Designing a minibinder against a putative pterin-4-alpha-carbinolamine dehydratase

The surface that the binder came to cover was made of helices, a pair of strands and the adjoining loops, with a mixture of aromatic, aliphatic and polar side chains. It belonged to a putative pterin-4-alpha-carbinolamine dehydratase from Actinomycetota, and the sequence used may be one domain of that protein.

Target sequence: MQDRLLDTSELEEIISKFPKWEYREKSLKQDFMFSDFSEAFEFMVQVSEIAEDLNHHPDWSNSWNKVSISISTHSAGGLTALDLKFVEKVESLPGI

Starting binder, 71 residues: GRTYTYAMDLSVNSDGTFDIEVTRTDDDDPDDTETWTRTLVLFADRIRVSVTVAVIDGKPHIVIRRYRRDQ

Predicted complex (target, then binder):
């Protein structure tokens, strides 16, 4: 994967396509809400498989029925195409 | 109202993945206990991560953080 930071036009496209993800602190962030802990936990398992497949992992947490995800490319100091790919794969999960 | 007690256990497997075990017990019927174990695919030997599990105010919490790469 390229270590190139996404430009303003690319960031605007991401925000338009995925409006639930917030650009903040040089990262893309979203909170996901589920009906209970069991569903939140299963989502985390699915996301962990995406992260491993890409070899690209978020900072994230769970609090009961909520999962908070923050993704960035730490070595680049911001967002790269790899972060976009992560968001695309998460958005493609069933029930998301 | 019905209440539950949660317990969590975290272990790291030899391949660097993380197992999280969650046990839910009905406070009014201790024999009604349910246990889940799921493997998080986070290879500790390939990235620097911290995984923390806790029960806060009776509710499960999981926190996963990447460490900043030095150099």
């Amino acid at each position: 994967m390229q270590d190139r930071l996404l430009d303003t036009s690319e960031l605007e496209e991401i925000i338009s396509k995925f409006p639930k993800w917030e650009y903040r602190e040089k990262s893309l962030k979203q909170d996901f809400m589920f009906s209970d802990f069991s569903e939140a936990f299963e989502f985390m398992v699915q996301v962990s498989e995406i992260a491993e497949d890409l070899n690209h992992h978020p900072d994230w947490s769970n609090s009961w029925n909520k999962v908070s995800i923050s993704i960035s490319t730490h070595s680049a100091g911001g967002l790269t195409a790899l972060d976009l790919k992560f968001v695309e794969k998460v958005e493609s999960l069933p029930g998301i | 109202g019905r209440t539950y007690t949660y317990a969590m256990d975290l272990s790291v497997n030899s391949d660097g993945t993380f197992d999280i075990e969650v046990t839910r017990t009905d406070d009014d019927d201790p024999d009604d206990t349910e246990t889940w174990t799921r493997t998080l695919v986070l290879f500790a030997d390939r990235i620097r991560v911290s995984v923390t599990v806790a029960v806060i105010d009776g509710k499960p919490h999981i926190v996963i953080r990447r460490y900043r790469r030095d150099q």

Every structure and outcome here was computed by a predictive model, and none was measured in an experiment. Each variant was built on the best design so far, called the current lead, and compared with it. All replacements were in the binder. The starting design had no reliably modelled position on the target, so no contacts could be assigned to it.

The first variant combined Val22 to Arg in strand 2 with Arg66 to Leu in strand 5. Were the binder to take on both, the predicted result would be a loss of binding. The complex remained uncertain, and neither replacement could be blamed alone.

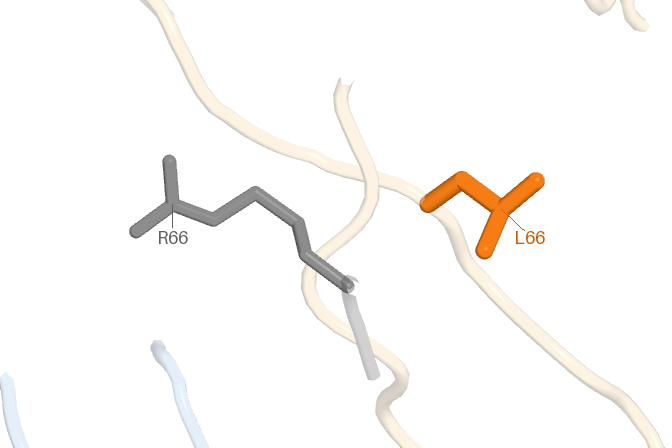
Arg66 to Leu, with the old binder overlaid on the new pose, the old side chain gray and the new orange; target residues, blue in these close-ups, are too distant to appear. Each close-up shows one of several predicted models, with close polar atoms joined by dashes; the text follows the consensus of the predictions, so the two can differ.

Val41, a loop residue with no known partner, was changed to Pro. Introducing this replacement lowered the predicted affinity. With no dependable pose before or after, there were no contacts to explain why.

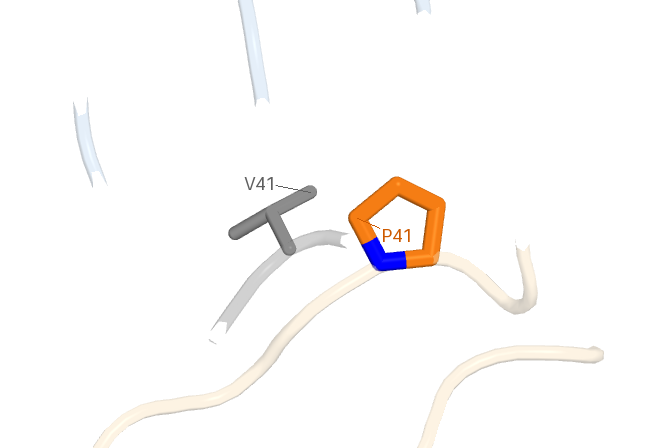
Val41 to Pro, with the old binder overlaid on the new pose and no target residue in range.

Next came Tyr6 to Leu in strand 1, exchanging an aromatic ring of unknown contacts for a smaller hydrophobic group. The modelled affinity of this variant came out behind that of the current lead, and its placement stayed unresolved.

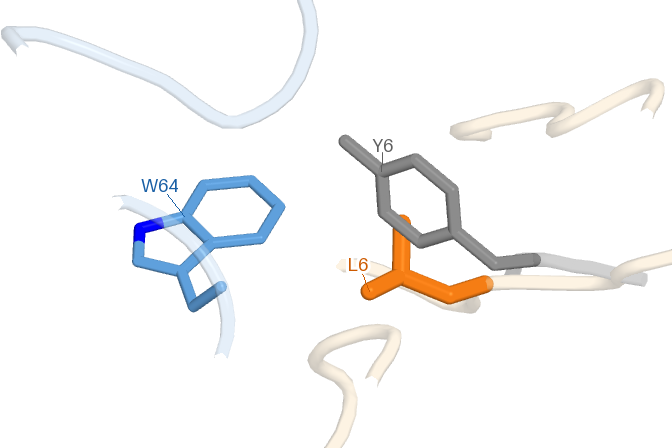
Tyr6 to Leu, with the target's Trp64.

Tyr6 to Glu put a negative charge at the same position. Applied to this binder, it was predicted to be detrimental, again without a trustworthy pose. Since both a hydrophobic and a charged substitute fell short, the ring itself may have mattered.

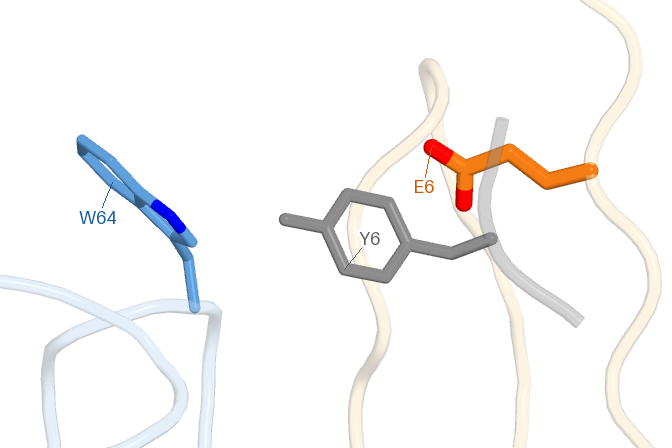
Tyr6 to Glu, with the target's Trp64.

Arg66 to Ala trimmed a long, charged side chain, as yet without assigned partners, to a methyl group. Predicted recognition of the target was poorer than in the current lead. The pose was still unsettled, though the result suggested that the arginine had something to contribute.

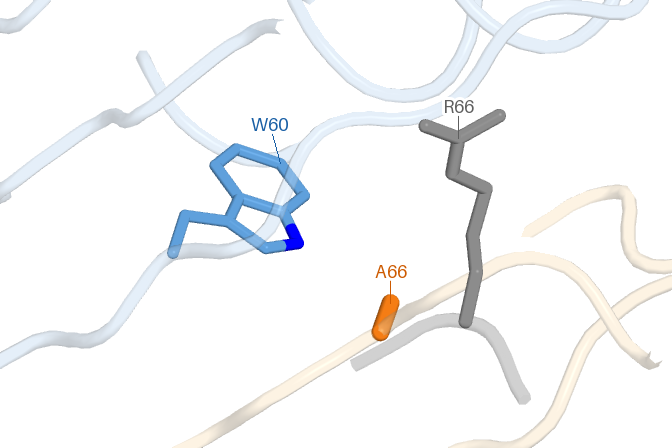
Arg66 to Ala, with the old binder overlaid on the new pose and the target's Trp60 drawn.

Phe43, in a loop and likewise without known contacts, was changed to Arg. Once this replacement was made, the binder was expected to grip the target more tightly, and the variant became the current lead. A credible complex now appeared, with Arg43 lying against the target's Glu52. A long, positive side chain plausibly suited this acidic spot better than a phenyl ring did.

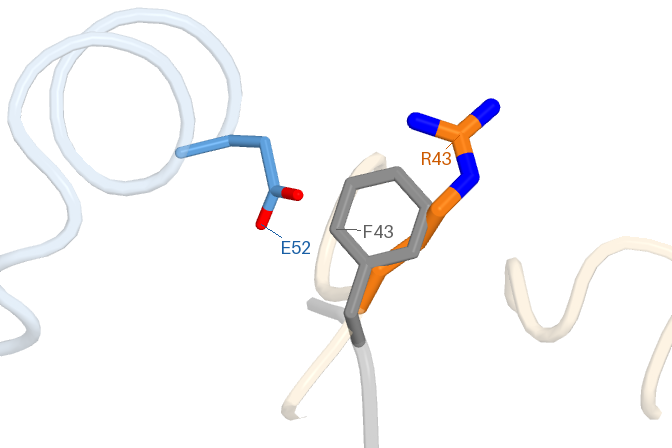
Phe43 to Arg, with the target's Glu52.

Ser14 to Pro altered a loop residue that made no consistent contact with the target. The predicted result was essentially no change in binding, and the replacement was not kept. Proline made no consistent contact either, so this loop probably lay outside the interface.

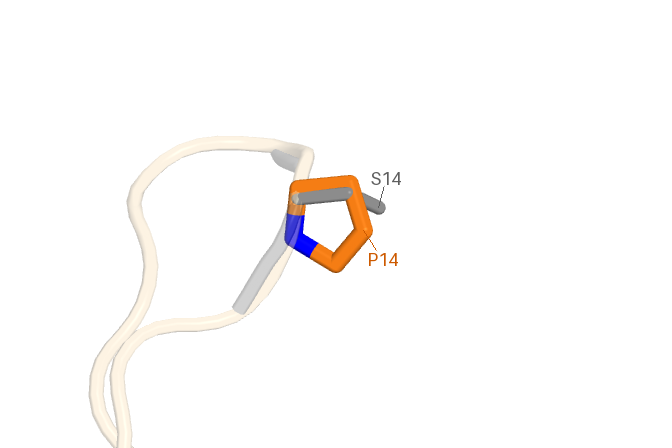
Ser14 to Pro, with no target residue in range.

The next variant paired Arg43 to Phe with Arg65 to Gln in strand 5. The old arginines rested against the target's Glu52 and Asp59, respectively. Introducing the pair lowered the predicted affinity. Both new side chains only grazed those partners, and the binder's Val41 lost its contact with the target's Glu49, although the binder's Trp36 gained one with the target's Phe41. Removing positive charge beside acidic residues was a likely cause, but the cost could not be divided between the replacements.

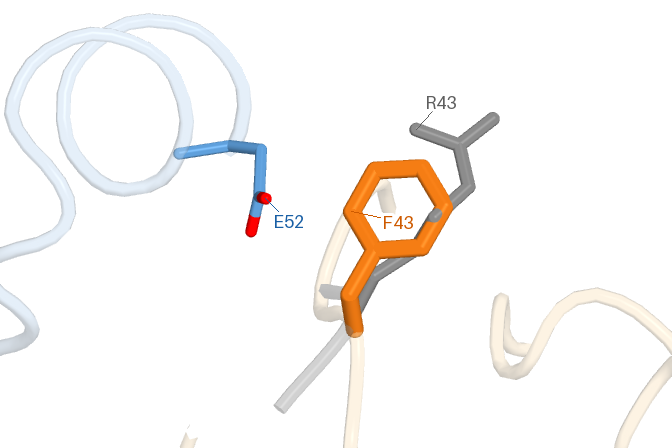
Arg43 to Phe, with the target's Glu52.

Thr39 to Pro fell in strand 3, where the threonine just brushed the target's Val45. The computed affinity came out behind that of the current lead. Proline made the same faint contact, so the explanation may have lain within the binder: proline lacks the backbone NH used in strand pairing.

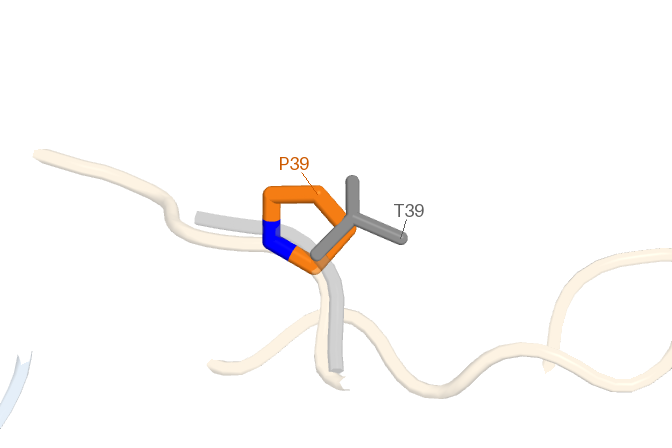
Thr39 to Pro, with no target residue in range.

Val41 to Pro was then combined with His61 to Ser in strand 5. Val41 had a backbone hydrogen bond to the target's Ser48 and leaned on its Glu49 and Glu52, while His61 touched and hydrogen-bonded to the target's Ser63. Together the replacements were predicted to be beneficial, and both entered the current lead.

Pro41 now nestled against the target's Val45, Ser48 and Glu49, and the binder's Ser61 only skimmed the target's Asn62 and Ser63. Elsewhere, the binder's Val49 reached the target's His57, and the binder's Arg66 met the target's Pro58 and hydrogen-bonded to the backbone of its Ser72. The binder may have settled into a better overall fit. Pro41 alone had fared worse in the starting design, so the gain could have depended on Ser61, on the presence of Arg43, or on both.

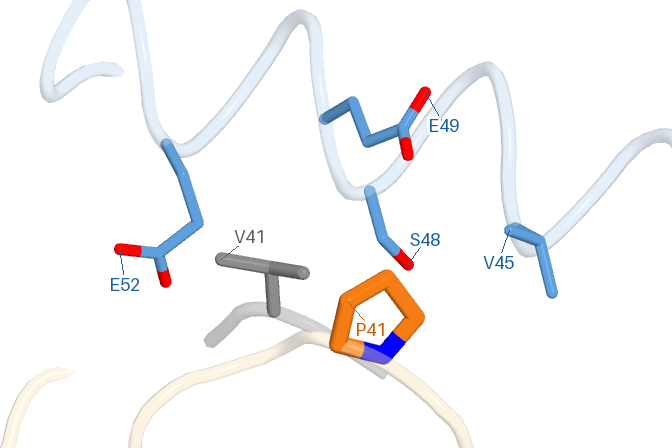
Val41 to Pro, with the target's Val45, Ser48, Glu49 and Glu52.

Val22 to Met was tested with Arg66 to Tyr. Val22 sat against the target's Phe37. Arg66 hydrogen-bonded to the backbone of the target's His57 and Ser72, lay along its His57, Pro58 and His74, and bonded through its own backbone to the target's Asp59. In this variant, predicted recognition was far poorer than in the current lead, and the pose became unreliable. Either a disturbed hydrophobic contact or the loss of arginine's hydrogen bonds could have been responsible.

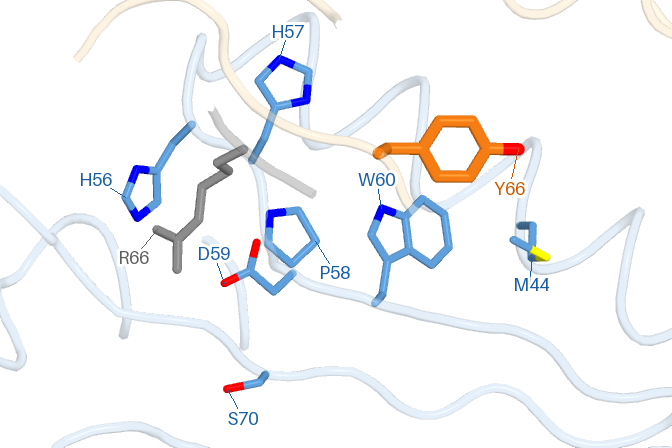
Arg66 to Tyr, with the variant overlaid on the earlier pose near the target's His57, Pro58, Asp59 and Trp60.

Arg43 to Asn shortened and neutralized a residue that lay against the target's Glu52 and hydrogen-bonded to it through the backbone. Once this was done, the binder was expected to grip far more loosely, and it could no longer be placed with confidence. Asparagine could in principle make the same backbone bond, so arginine's length or charge seemed to matter, as the comparison with phenylalanine had also suggested.

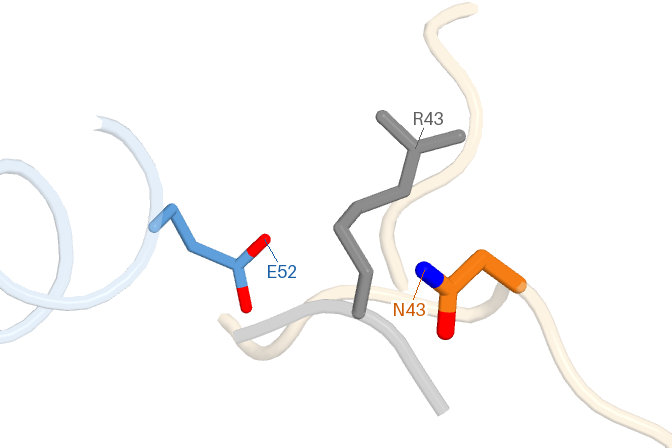
Arg43 to Asn, with the variant overlaid on the earlier pose beside the target's Glu52.

Arg68 to Ser changed a loop residue that made only glancing contact with the target's His74. The predicted result was a large loss of binding, with no dependable pose. So light a contact did not explain this, though longer-range attraction to the acidic target may have been involved.

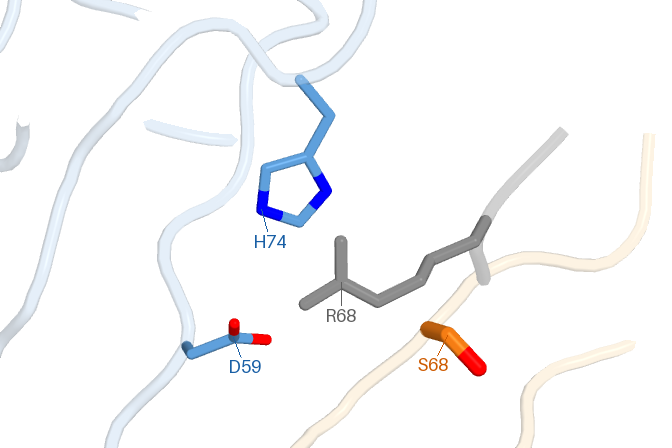
Arg68 to Ser, with the variant overlaid on the earlier pose near the target's Asp59 and His74.

Ile64 to Ala lay in strand 5, where the isoleucine pressed against the target's Trp60 and paired with it backbone to backbone. Introducing alanine sharply lowered the predicted affinity and left the complex uncertain. A methyl group probably covered too little of the tryptophan, and alanine also favors strands less than isoleucine does.

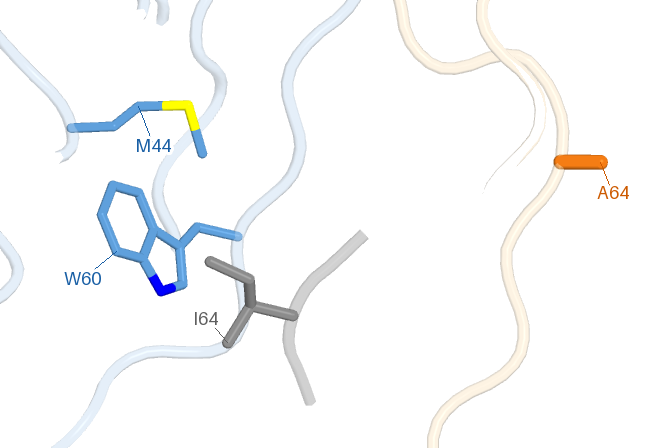
Ile64 to Ala, with the variant overlaid on the earlier pose near the target's Met44 and Trp60.

Ile47 to Gly removed a loop side chain that had no lasting contact with the target. The modelled affinity came out far ahead, and this variant became the current lead. Gly47 had no lasting contact either, but its neighbor Arg48 now rested on the target's His57. The binder's Arg65 gave up a hydrogen bond to the backbone of the target's Trp60, and the binder's Arg66 left the target's Pro58. The benefit was presumably indirect: glycine permits backbone angles that isoleucine cannot easily adopt, which may have let the loop fit more comfortably.

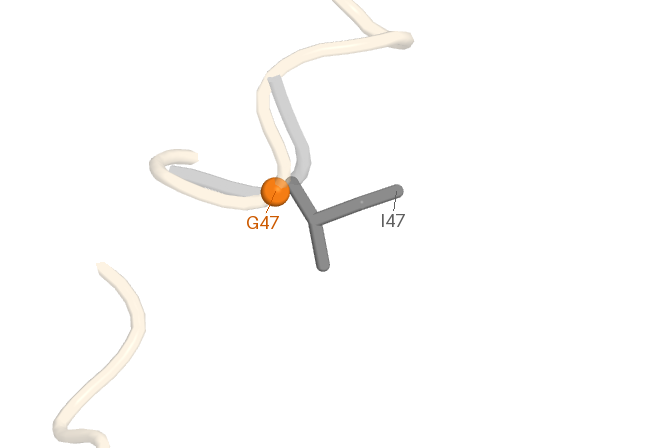
Ile47 to Gly, with no target residue in range.

Val63 to Met lengthened a strand 5 residue that only skirted the target's Trp60 and Ser61. It was predicted to be strongly detrimental. Methionine touched the same residues just as lightly, while the binder's Trp36 lost contact with the target's Phe37. Valine's branched shape may have been supporting the strand.

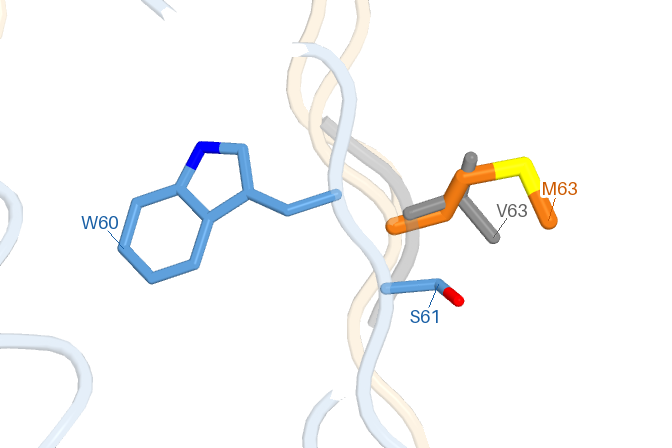
Val63 to Met, with the target's Trp60 and Ser61.

Arg66 to Tyr was then tried alone. By now the arginine had added a salt bridge to the target's Asp59 and further hydrogen bonds to its Ser72 and His74, while keeping its hold on His57. Predicted recognition was far poorer than in the current lead. Tyrosine merely grazed the target's Pro58 and Asp59. The binder's Leu40 also parted from the target's Met44, and the binder's Arg48 from the target's Asn55 and His57. This polar site appeared to need arginine's charge and hydrogen-bond donors, which leucine, alanine and tyrosine could not match.

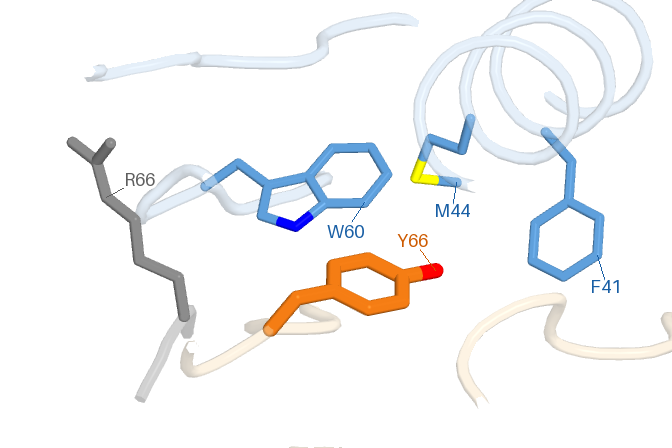
Arg66 to Tyr, with the old binder overlaid on the new pose near the target's Phe41, Met44 and Trp60.

Ile64 to Val took one carbon from the residue that covered and paired with the target's Trp60. With this replacement, the binder was expected to grip about as tightly as the current lead, which kept its isoleucine. Valine preserved both the packing and the backbone hydrogen bond. Set beside alanine, it suggested that a branched hydrophobic side chain was enough.

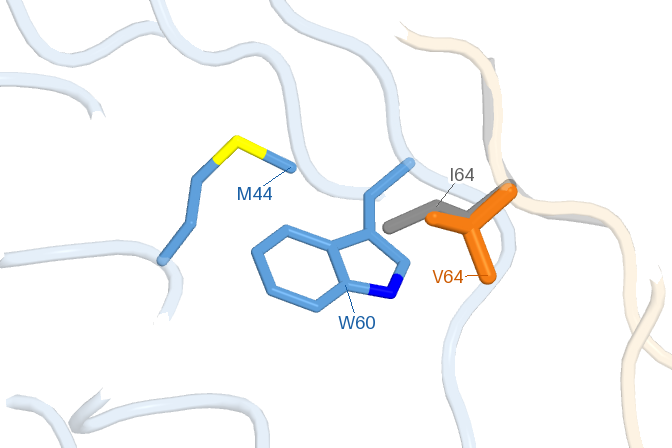
Ile64 to Val, with the target's Met44 and Trp60.

Val63 to Ser put a small polar group where valine brushed the target's Trp60 and Ser61. The predicted result was a large loss of binding. Those light contacts persisted, and the binder's Pro41 gained one with the target's Glu49, but the binder's Leu40 left the target's Met44 and the binder's Arg48 left the target's Asn55 and His57. Neither serine nor methionine branches next to the backbone, so both may have supported this strand less well than valine.

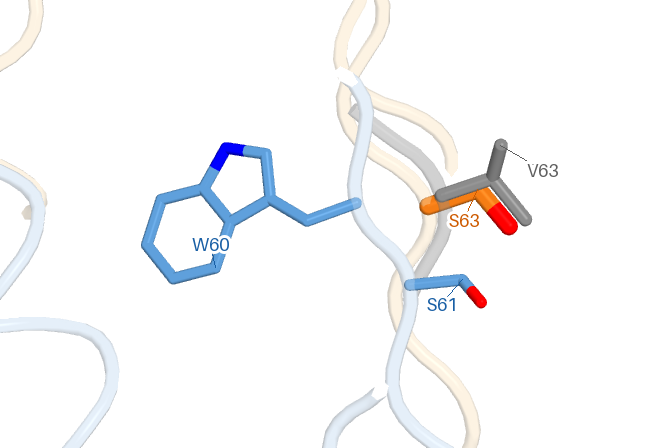
Val63 to Ser, with the target's Trp60 and Ser61.

The best design overall carried Val41 to Pro, Phe43 to Arg, Ile47 to Gly and His61 to Ser. It was predicted to bind far better than the starting design, with a confidently modelled interface.

Final binder: GRTYTYAMDLSVNSDGTFDIEVTRTDDDDPDDTETWTRTLPLRADRGRVSVTVAVIDGKPSIVIRRYRRDQ

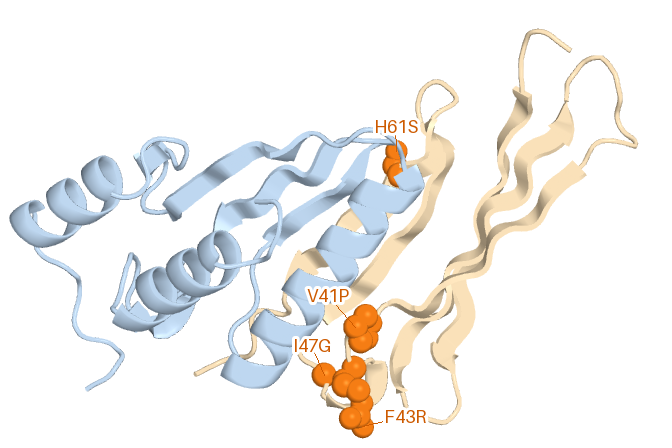
The final complex, with the target pale blue, the binder pale orange and the side chains that differ from the start as orange spheres.

For this target, the predictions favored a binder strand paired with the target's own, with the binder's Pro60, Ile62 and Ile64 making backbone hydrogen bonds to the target's Trp64, Asn62 and Trp60, respectively. Binder position 64 needed a branched hydrophobic residue, Ile or Val, and position 63 did best with Val. Alongside, the binder's Ile20, Val22, Trp36, Leu40 and Ile62 covered the hydrophobic patch of the target's Phe37, Phe41, Met44 and Val45, and the binder's Tyr6 lay on the target's Trp64. Of these covering residues, only Tyr6 was tested alone.

At the polar end, the predictions favored arginines: the binder's Arg43 at the target's Glu52, its Arg66 among the target's His57, Asp59, Ser72 and His74, and its Arg68 at the target's His74. The binder's Arg46 and Arg48, though never varied, also engaged the target's Glu52 and Asn55, respectively. Glycine was preferred at binder position 47, and Pro41 was favored only in a design that also had Ser61 and Arg43. The predictions argued against neutralizing the tested arginines, shrinking Ile64 to alanine, putting proline at position 39 in a strand, or assuming that a residue with little target contact was free to change.